Interviewer: What chemical problem does this site pose?

Designer: The target, an NAD(P)H-dependent oxidoreductase from Micrococcaceae, presents tyrosines and aliphatic side chains among arginines and lysines. A binder has to cover a surface that is partly oily and partly charged, and stripping water from charges is costly.

Interviewer: The target sequence is: MTEHNDTTADQLPRLGVVIGSIRTPRKADSVADWVRKHLEAHDYPAEFTVLDLKDFELPPLEHFNQHSDQHAPADLVRWRDAVDGCEGFLFITPEYNRAAPGYFKNAYDLLDVQWKHKPVGFISYGGVGGARAVDQWRVSMAPYGMYTIGQQILLYNRYDFDSDTLQVNDRHEKSLGKLLEELHRLTVATRPLRQN

The starting design, a helical minibinder of 89 residues, is: VKELLRIFRAKLAAIKKIEDLDKREDKLELLLQEMFEVFYDIEQAVENSPFGDTPAGKQFLKDLRADQKELRDEIEEAFKEVTEEEKAQ

The two are predicted to dock like this:
């Protein structure tokens, strides 16, 4: 008799789609809408949650020691719990002044163990596709135990957008499919590293 | 600019000969990124100079952007060729 009662492999991974701009208006809305439509058109074995930084009023890192602050603001607690509940991430990130956006970097810096042993993929945008912001994200994440996916999607302001509206083509759709499949595969593969 | 297009087209031609479709696609992505970075740097240098405010400078920028679009379209067509070859396998 071979009865299977291990449910760990059957749990769908929870993946966070992080919208890393708090501007109004923002290109990130059109990018996030593209991701949502792609996810609706395909049956990924994962649960996707949108983490929109605009929904979180986060304090500067310099105001808090996350190891000793017993009175953390409610939105910081919400942010921490939302990130902790995800096993992998898709960052939608602009590039500001050849770097990651300050608010997004601060949101990242406010947490610690909640990122550990979790993969992340990137969709970036900017004048040169956000490549420099992603380079900095990779450097920031390496010592603290995140696994950055080598494939990335670079969206170029001049050629991929009409004003703030993303103009996707078949290459973009193929790239998103490959990125999401790799994110899912790596999230499942690294799950043992996150379990006690 | 004319010499720059020749260089990128030579690189594209070499990449299109790569038999491993995954490697070819990876090289196409890197070429696209390199092309955008080079053209962006030239565009910024001109836009941030007094030349960029002259009619000749504005025409230079218009021609630069048209050349970049043409090269982008050539690289995008190469991406489409990868997809078609994958379907045939």
């Amino acid at each position: 008799m071979t009865e299977h009662n291990d449910t760990t492999a059957d749990q769908l991974p929870r993946l966070g789609v992080v919208i890393g701009s708090i501007r109004t208006p923002r290109k990130a809305d059109s990018v996030a809408d593209w991701v949502r439509k792609h996810l609706e058109a395909h049956d990924y074995p994962a649960e996707f949650t949108v983490l929109d930084l605009k929904d979180f009023e986060l304090p500067p890192l310099e105001h808090f020691n996350q190891h000793s602050d017993q009175h953390a603001p409610a939105d910081l607690v919400r942010w921490r719990d939302a990130v902790d509940g995800c096993e992998g991430f898709l960052f939608i990130t602009p590039e500001y002044n050849r770097a990651a956006p300050g608010y997004f970097k601060n949101a990242y810096d406010l947490l610690d163990v909640q990122w550990k042993h979790k993969p992340v993929g990137f969709i970036s945008y900017g004048g040169v596709g956000g490549a420099r912001a992603v380079d900095q994200w990779r450097v920031s994440m390496a010592p603290y135990g995140m696994y950055t996916i080598g494939q990335q999607i670079l969206l170029y302001n001049r050629y991929d957008f009409d004003s703030d509206t993303l103009q996707v083509n078949d290459r973009h759709e193929k790239s998103l499919g490959k990125l999401l499949e790799e994110l899912h595969r790596l999230t499942v593969a690294t799950r043992p590293l996150r379990q006690n | 600019v004319k010499e720059l297009l020749r260089i990128f087209r030579a690189k594209l031609a070499a990449i299109k000969k790569i038999e491993d479709l995954d490697k070819r696609e990876d090289k196409l992505e890197l070429l696209l990124q390199e092309m955008f970075e080079v053209f962006y740097d030239i565009e910024q240098a001109v836009e941030n100079s007094p030349f960029g405010d002259t009619p000749a400078g504005k025409q230079f920028l218009k021609d630069l952007r048209a050349d970049q679009k043409e090269l982008r379209d050539e690289i995008e067509e190469a991406f489409k060729e990868v997809t078609e070859e994958e379907k045939a396998q």

How is each candidate judged?

Designer: It is made from the incumbent, the best design so far, and compared with it. All structures and outcomes here are computed, not measured.

Interviewer: Are K69V and E86Q predicted to make this a weaker binder?

Designer: No, predicted binding is about unchanged, so the starting design stays. On binder helix 3, Val69 rests against target Tyr159, which Lys69 only grazes. Gln86 reduces a salt bridge with target Lys174 to a hydrogen bond. The gain and loss may cancel.

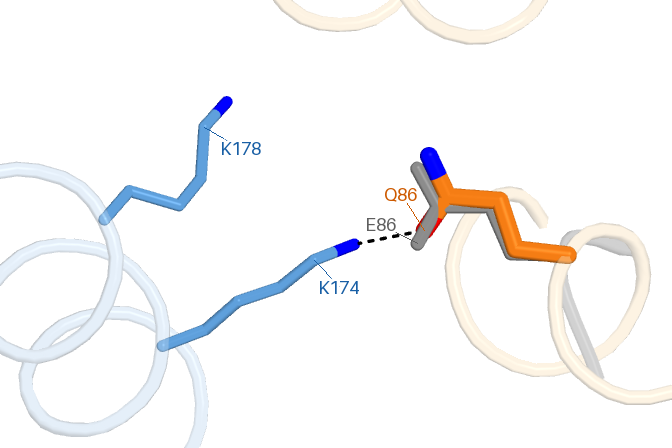
E86Q beside target Lys174 and Lys178, with the old side chain gray, the new one orange and target residues blue. These views use one predicted model apiece and draw its polar contacts as dashes; a bond that most other predictions lack is treated as absent in the text.

Interviewer: Should R6K with T83D improve binding, or be a liability?

Designer: Neither; the pair is modelled as neutral and isn't kept. Binder position 6, on helix 1, has no lasting target contact with either residue. On helix 3, Asp83 turns threonine's hydrogen bond to target Lys174 into a salt bridge, without evident benefit.

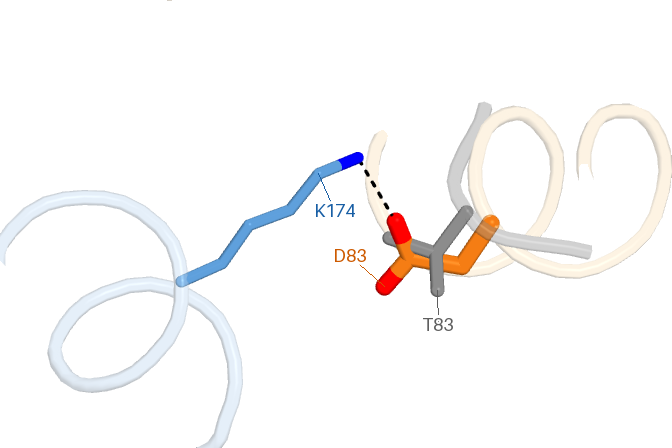
T83D beside target Lys174.

Interviewer: Would the binder be expected to bind better or worse after F36Y and E86M?

Designer: Worse, by the prediction, so both are dropped. On binder helix 2, either ring at 36 lies against target Tyr156 and Tyr159. Met86 gives up the salt bridge to target Lys174 and hardly reaches it. That loss, or the cost of burying a hydroxyl, could be responsible.

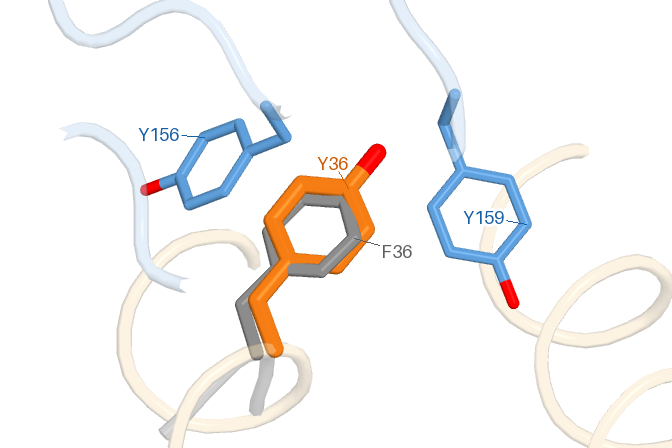
F36Y beside target Tyr156 and Tyr159.

Interviewer: Do E37L and F79I weaken predicted binding?

Designer: Yes, it is computed to be weaker, and the incumbent stands. Leu37 on helix 2 still touches target Val128 but cannot pair with Arg132, which binder Asp41 takes up. Ile79 on helix 3 still meets target Arg171. Elsewhere, binder Arg72 loses its salt bridge to target Asp160, and binder Glu76 its packing against Arg171, so the harm may be partly indirect.

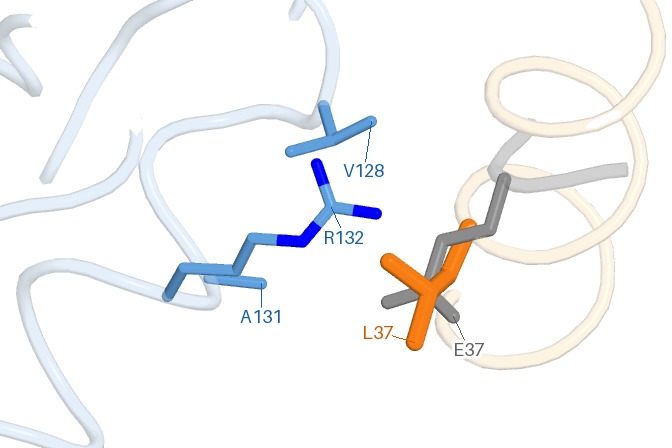
E37L beside target Val128, Ala131 and Arg132.

Interviewer: Are E37D and E43D a modelled improvement or a liability?

Designer: Neither; predicted binding is similar, and the glutamates stay. Both helix 2 acids become a carbon shorter. Asp43 still pairs with target Arg158, while Asp37 loses target Arg132 and only brushes Val128. Those contacts at 37 seem dispensable here.

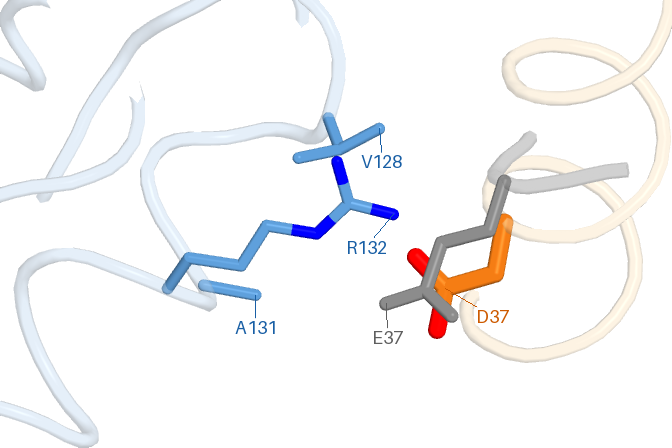
E37D beside target Val128, Ala131 and Arg132.

Interviewer: Would predicted binding be better or worse after E29H and T83I?

Designer: Better, in the prediction, and this candidate becomes the incumbent. His29 on helix 2 lies against target Arg171, replacing a salt bridge. Ile83 trades a hydrogen bond for packing against target Asp170 and Lys174. Charged side chains also have carbon stems, and covering these may help. Neither mutation can take sole credit, and other contacts rearrange, with binder Leu32 also reaching Arg171.

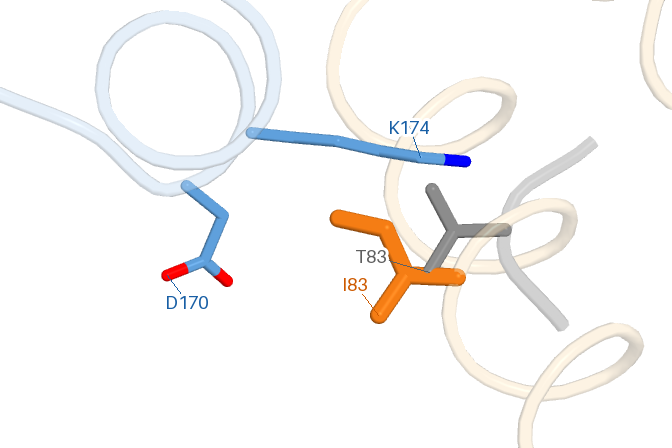
T83I beside target Asp170 and Lys174.

Interviewer: Are Y40D and R72A expected to make it a weaker binder?

Designer: No, a stronger one is predicted, and both carry forward. On helix 2, Tyr40 spans target Gly127, Val128 and Arg158; the smaller Asp40 keeps Val128 and can pair with target Arg132. On helix 3, Ala72 sits against target Tyr159, shedding arginine's salt bridge to target Asp160 but also its closeness to the positive Arg171. The binder shifts on the target, so less bulk and less repulsion may let it settle better.

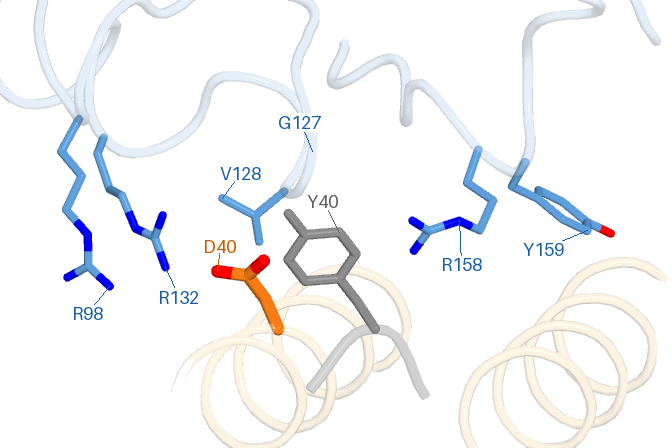
Y40D among target Arg98, Gly127, Val128, Arg132, Arg158 and Tyr159.

Interviewer: Do E25K and E76Q improve modelled binding, or are they a liability?

Designer: They're a large predicted liability and are discarded. Glu25 on helix 2 bridges target Lys174 and Lys178, whereas Lys25 finds no stable partner. On helix 3, Gln76 hydrogen-bonds to target Arg171 but loses glutamate's salt bridge there and its bond to target Asn169. Removing both acids from this positive patch is the likely cost.

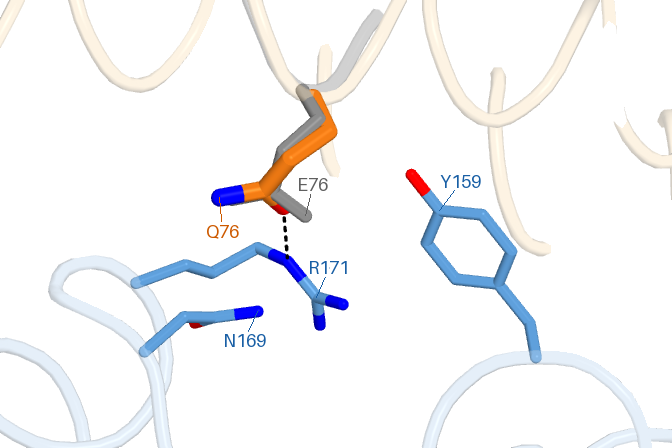
E76Q beside target Tyr159, Asn169 and Arg171.

Interviewer: Should it bind better or worse after A72R and I83D?

Designer: Worse, according to the prediction, so Ala72 and Ile83 remain. Arg72 touches target Tyr159 but lacks alanine's backbone hydrogen bond to it, and binder Asp73 loses its bond to that tyrosine too. Asp83 exchanges isoleucine's packing for a salt bridge with target Lys174. Either reversal of size or polarity could hurt.

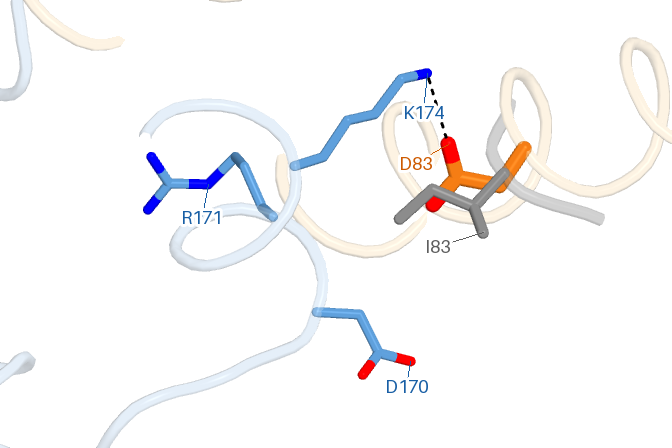
I83D beside target Asp170, Arg171 and Lys174.

Interviewer: Do E25K and Q33I make the predicted binding weaker?

Designer: Yes, far weaker as modelled, and neither is kept. Lys25 replaces attraction to the target lysines with a like charge near Lys178. Ile33 on helix 2 keeps contact with target Leu154 but loses a backbone hydrogen bond to target Tyr156. Both candidates with E25K fall steeply, which casts suspicion on the charge reversal without isolating it.

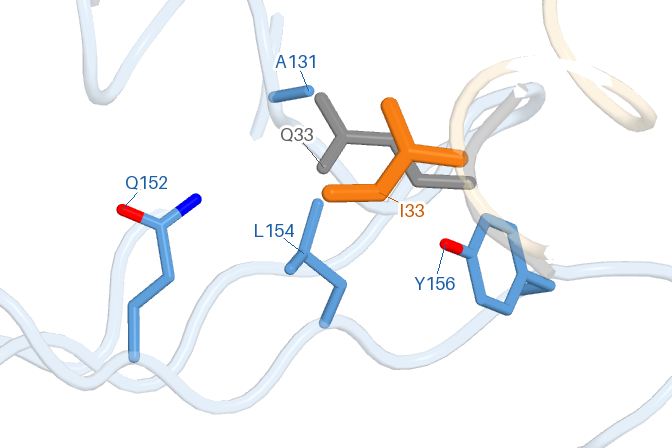
Q33I among target Ala131, Gln152, Leu154 and Tyr156.

Interviewer: Is Q33T with E37D expected to help binding or hinder it?

Designer: It's a predicted liability, and the incumbent holds. Thr33 meets target Leu154 and hydrogen-bonds to Tyr156, though the backbone bond is gone. Asp37 leaves target Val128 for a salt bridge with Arg132. The new polar contacts apparently don't repay what is lost.

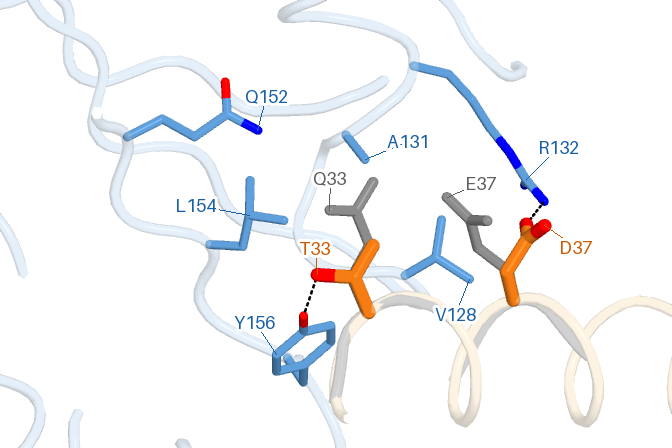
Q33T and E37D with target Val128, Arg132, Leu154 and Tyr156.

Interviewer: Would modelled binding be better or worse after F36Y and E43R?

Designer: Much worse, the prediction says, so both are set aside. Tyr36 keeps both target tyrosines as neighbours, but Arg43 puts a positive charge beside target Arg158, where glutamate makes a salt bridge. Binder Gln33 also loses its backbone bond to target Tyr156. Repulsion is plausible, though the added hydroxyl may contribute.

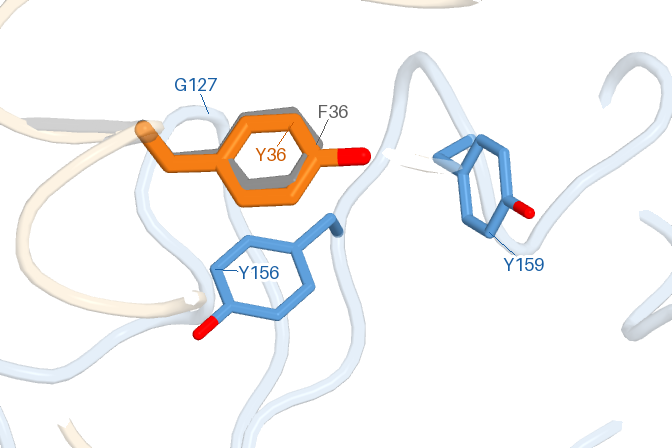
F36Y beside target Gly127, Tyr156 and Tyr159.

Interviewer: Are D41K and E43Y predicted to weaken binding?

Designer: No, it is expected to be about the same, and the incumbent stays. These helix 2 positions lose their salt bridges, Asp41 with target Arg98 and Glu43 with target Arg158, and neither replacement holds a contact. The contacts don't explain the tolerance, but it suggests that losing the acid at 43 differs from reversing its charge.

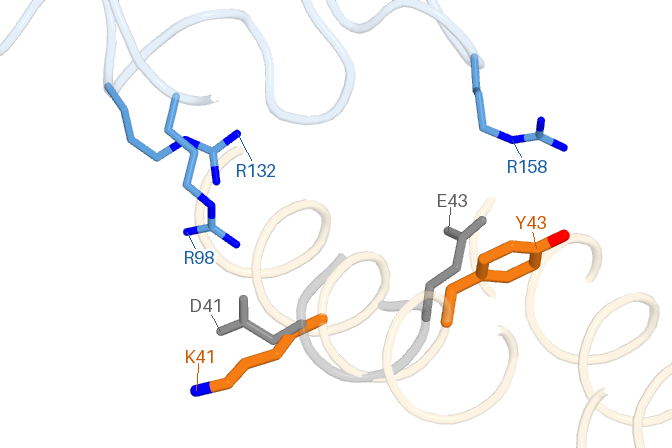
D41K and E43Y with target Arg98, Arg132 and Arg158.

Interviewer: Do L32M and Q33L improve predicted binding, or are they a liability?

Designer: They improve it in the model, giving a new incumbent. On helix 2, Met32 lies against target Tyr156, as leucine does. Leu33 retains the contact with target Leu154 and the backbone bond to Tyr156, and adds target Ala131. Fuller nonpolar coverage probably helps, though the two mutations aren't separated.

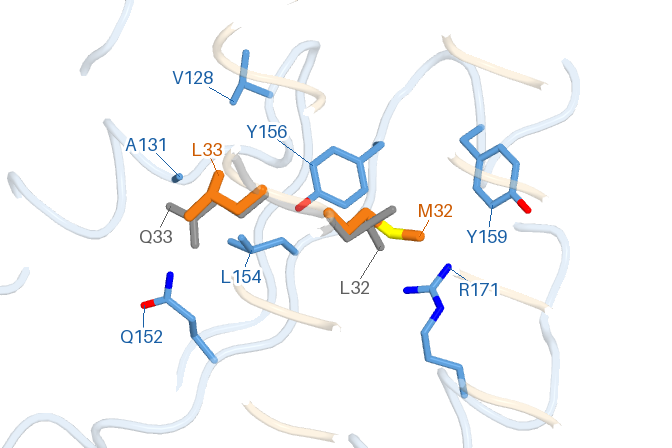
Q33L and L32M with target Ala131, Leu154, Tyr156 and Tyr159.

Interviewer: Should binding be better or worse after E25F and E76N?

Designer: Far worse, as computed, so the glutamates remain. Phe25 leans on target Lys174 but cannot pair with either lysine. Asn76 hydrogen-bonds to target Arg171, without the salt bridge or the bond to Asn169. Neutral contacts seem a poor substitute for this pair of charges.

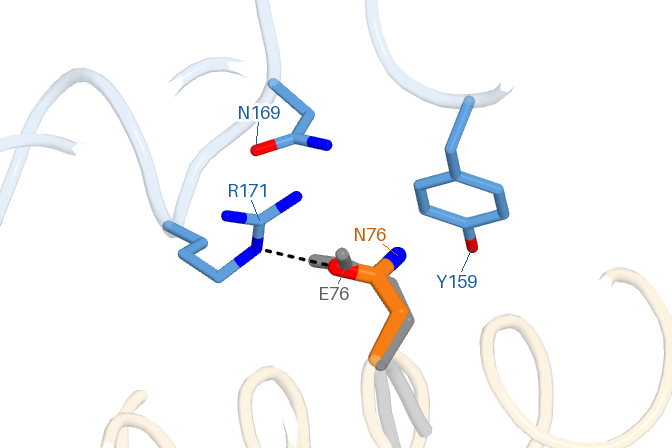
E76N beside target Tyr159, Asn169 and Arg171.

Interviewer: Do E25R and D40N make it a weaker binder in the model?

Designer: Yes, weaker binding is predicted, and both are dropped. Arg25 brings positive charge near target Lys174 and Lys178, although it packs against the latter. Asn40 keeps target Val128 and adds a hydrogen bond to the backbone of Gly127. Those contacts may cushion the charge reversal.

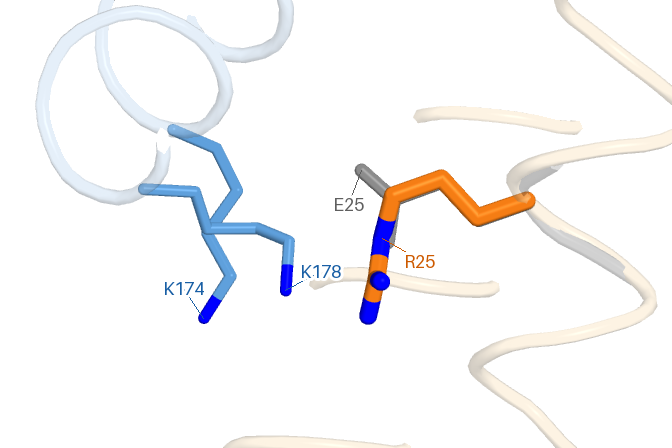
E25R beside target Lys174 and Lys178.

Interviewer: Are M32I and L33W an expected improvement or a liability?

Designer: A liability in the prediction, so the incumbent is unchanged. Branched Ile32 scarcely reaches target Tyr156, while Trp33 covers target Ala131, Leu154 and Tyr156 but loses the backbone hydrogen bond. Shape seems to matter here as well as oiliness.

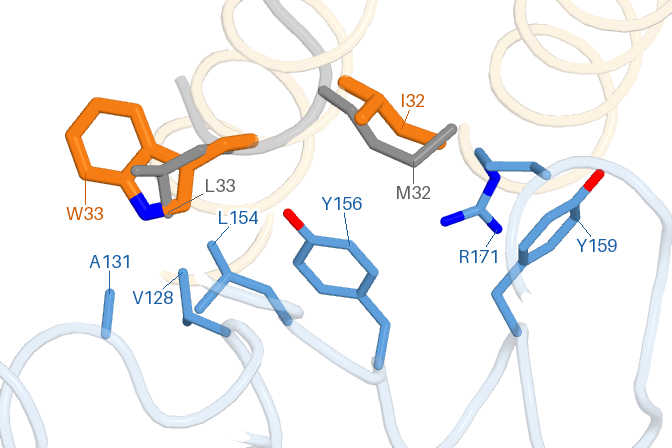
L33W and M32I with target Ala131, Leu154, Tyr156 and Tyr159.

Interviewer: Would predicted binding be better or worse after E37D and A72L?

Designer: Far worse, as modelled, and neither is adopted. Asp37 again swaps target Val128 for Arg132. Leu72 touches target Tyr159 without the backbone bond, and hydrogen bonds vanish from binder Leu33, Asp73 and Glu76 to target Tyr156, Tyr159 and Asn169, respectively. Since E37D also occurs in a neutral candidate, bulk at 72 is the likelier cause, though that comparison comes before the binder's shift.

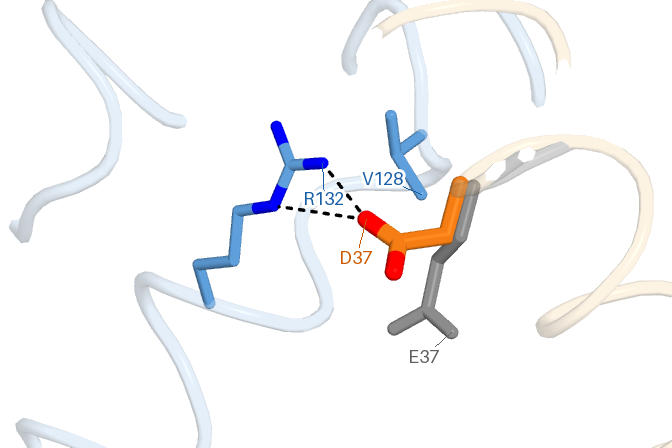
E37D beside target Val128 and Arg132.

Interviewer: Which design comes out best overall?

Designer: The one carrying E29H, L32M, Q33L, Y40D, R72A and T83I. It is predicted to bind far better than the start, with a confidently modelled interface.

Its sequence is: VKELLRIFRAKLAAIKKIEDLDKREDKLHLLMLEMFEVFDDIEQAVENSPFGDTPAGKQFLKDLRADQKELADEIEEAFKEVIEEEKAQ

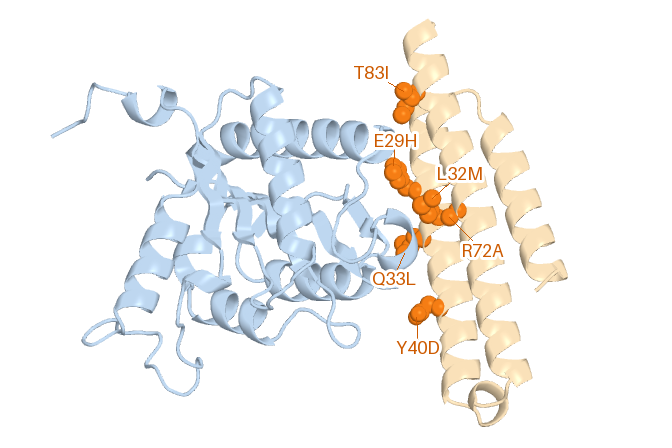
The whole final complex, with the target pale blue, the binder pale orange and side chains that differ from the start as orange spheres.

Interviewer: What does this target want from a binder?

Designer: The predictions favor a nonpolar centre flanked by well-placed acids, on binder helices 2 and 3. In the centre, Met32, Leu33 and Phe36 cover target Ala131, Leu154, Tyr156 and Tyr159. A small Ala72 sits against Tyr159, with neighbouring Asp73 hydrogen-bonding to it.

The acids that appear most important are binder Glu25, facing target Lys174 and Lys178, and binder Glu76, facing target Arg171. Not every target charge needs a counter-charge, however. The predictions favor packing from His29 and Phe79 against target Arg171, and from Ile83 against target Asp170 and Lys174. Binder Glu37 and a compact Asp40 meet target Val128, while the salt bridges from 41 and 43 look dispensable.

Because the mutations come in pairs, each preference is an inference. With that caution, the predictions argue against positive charge at binder positions 25 or 43, neutralizing 25 and 76 together, bulk at 72, tyrosine at 36, and replacements at 33 that sacrifice the backbone hydrogen bond to target Tyr156.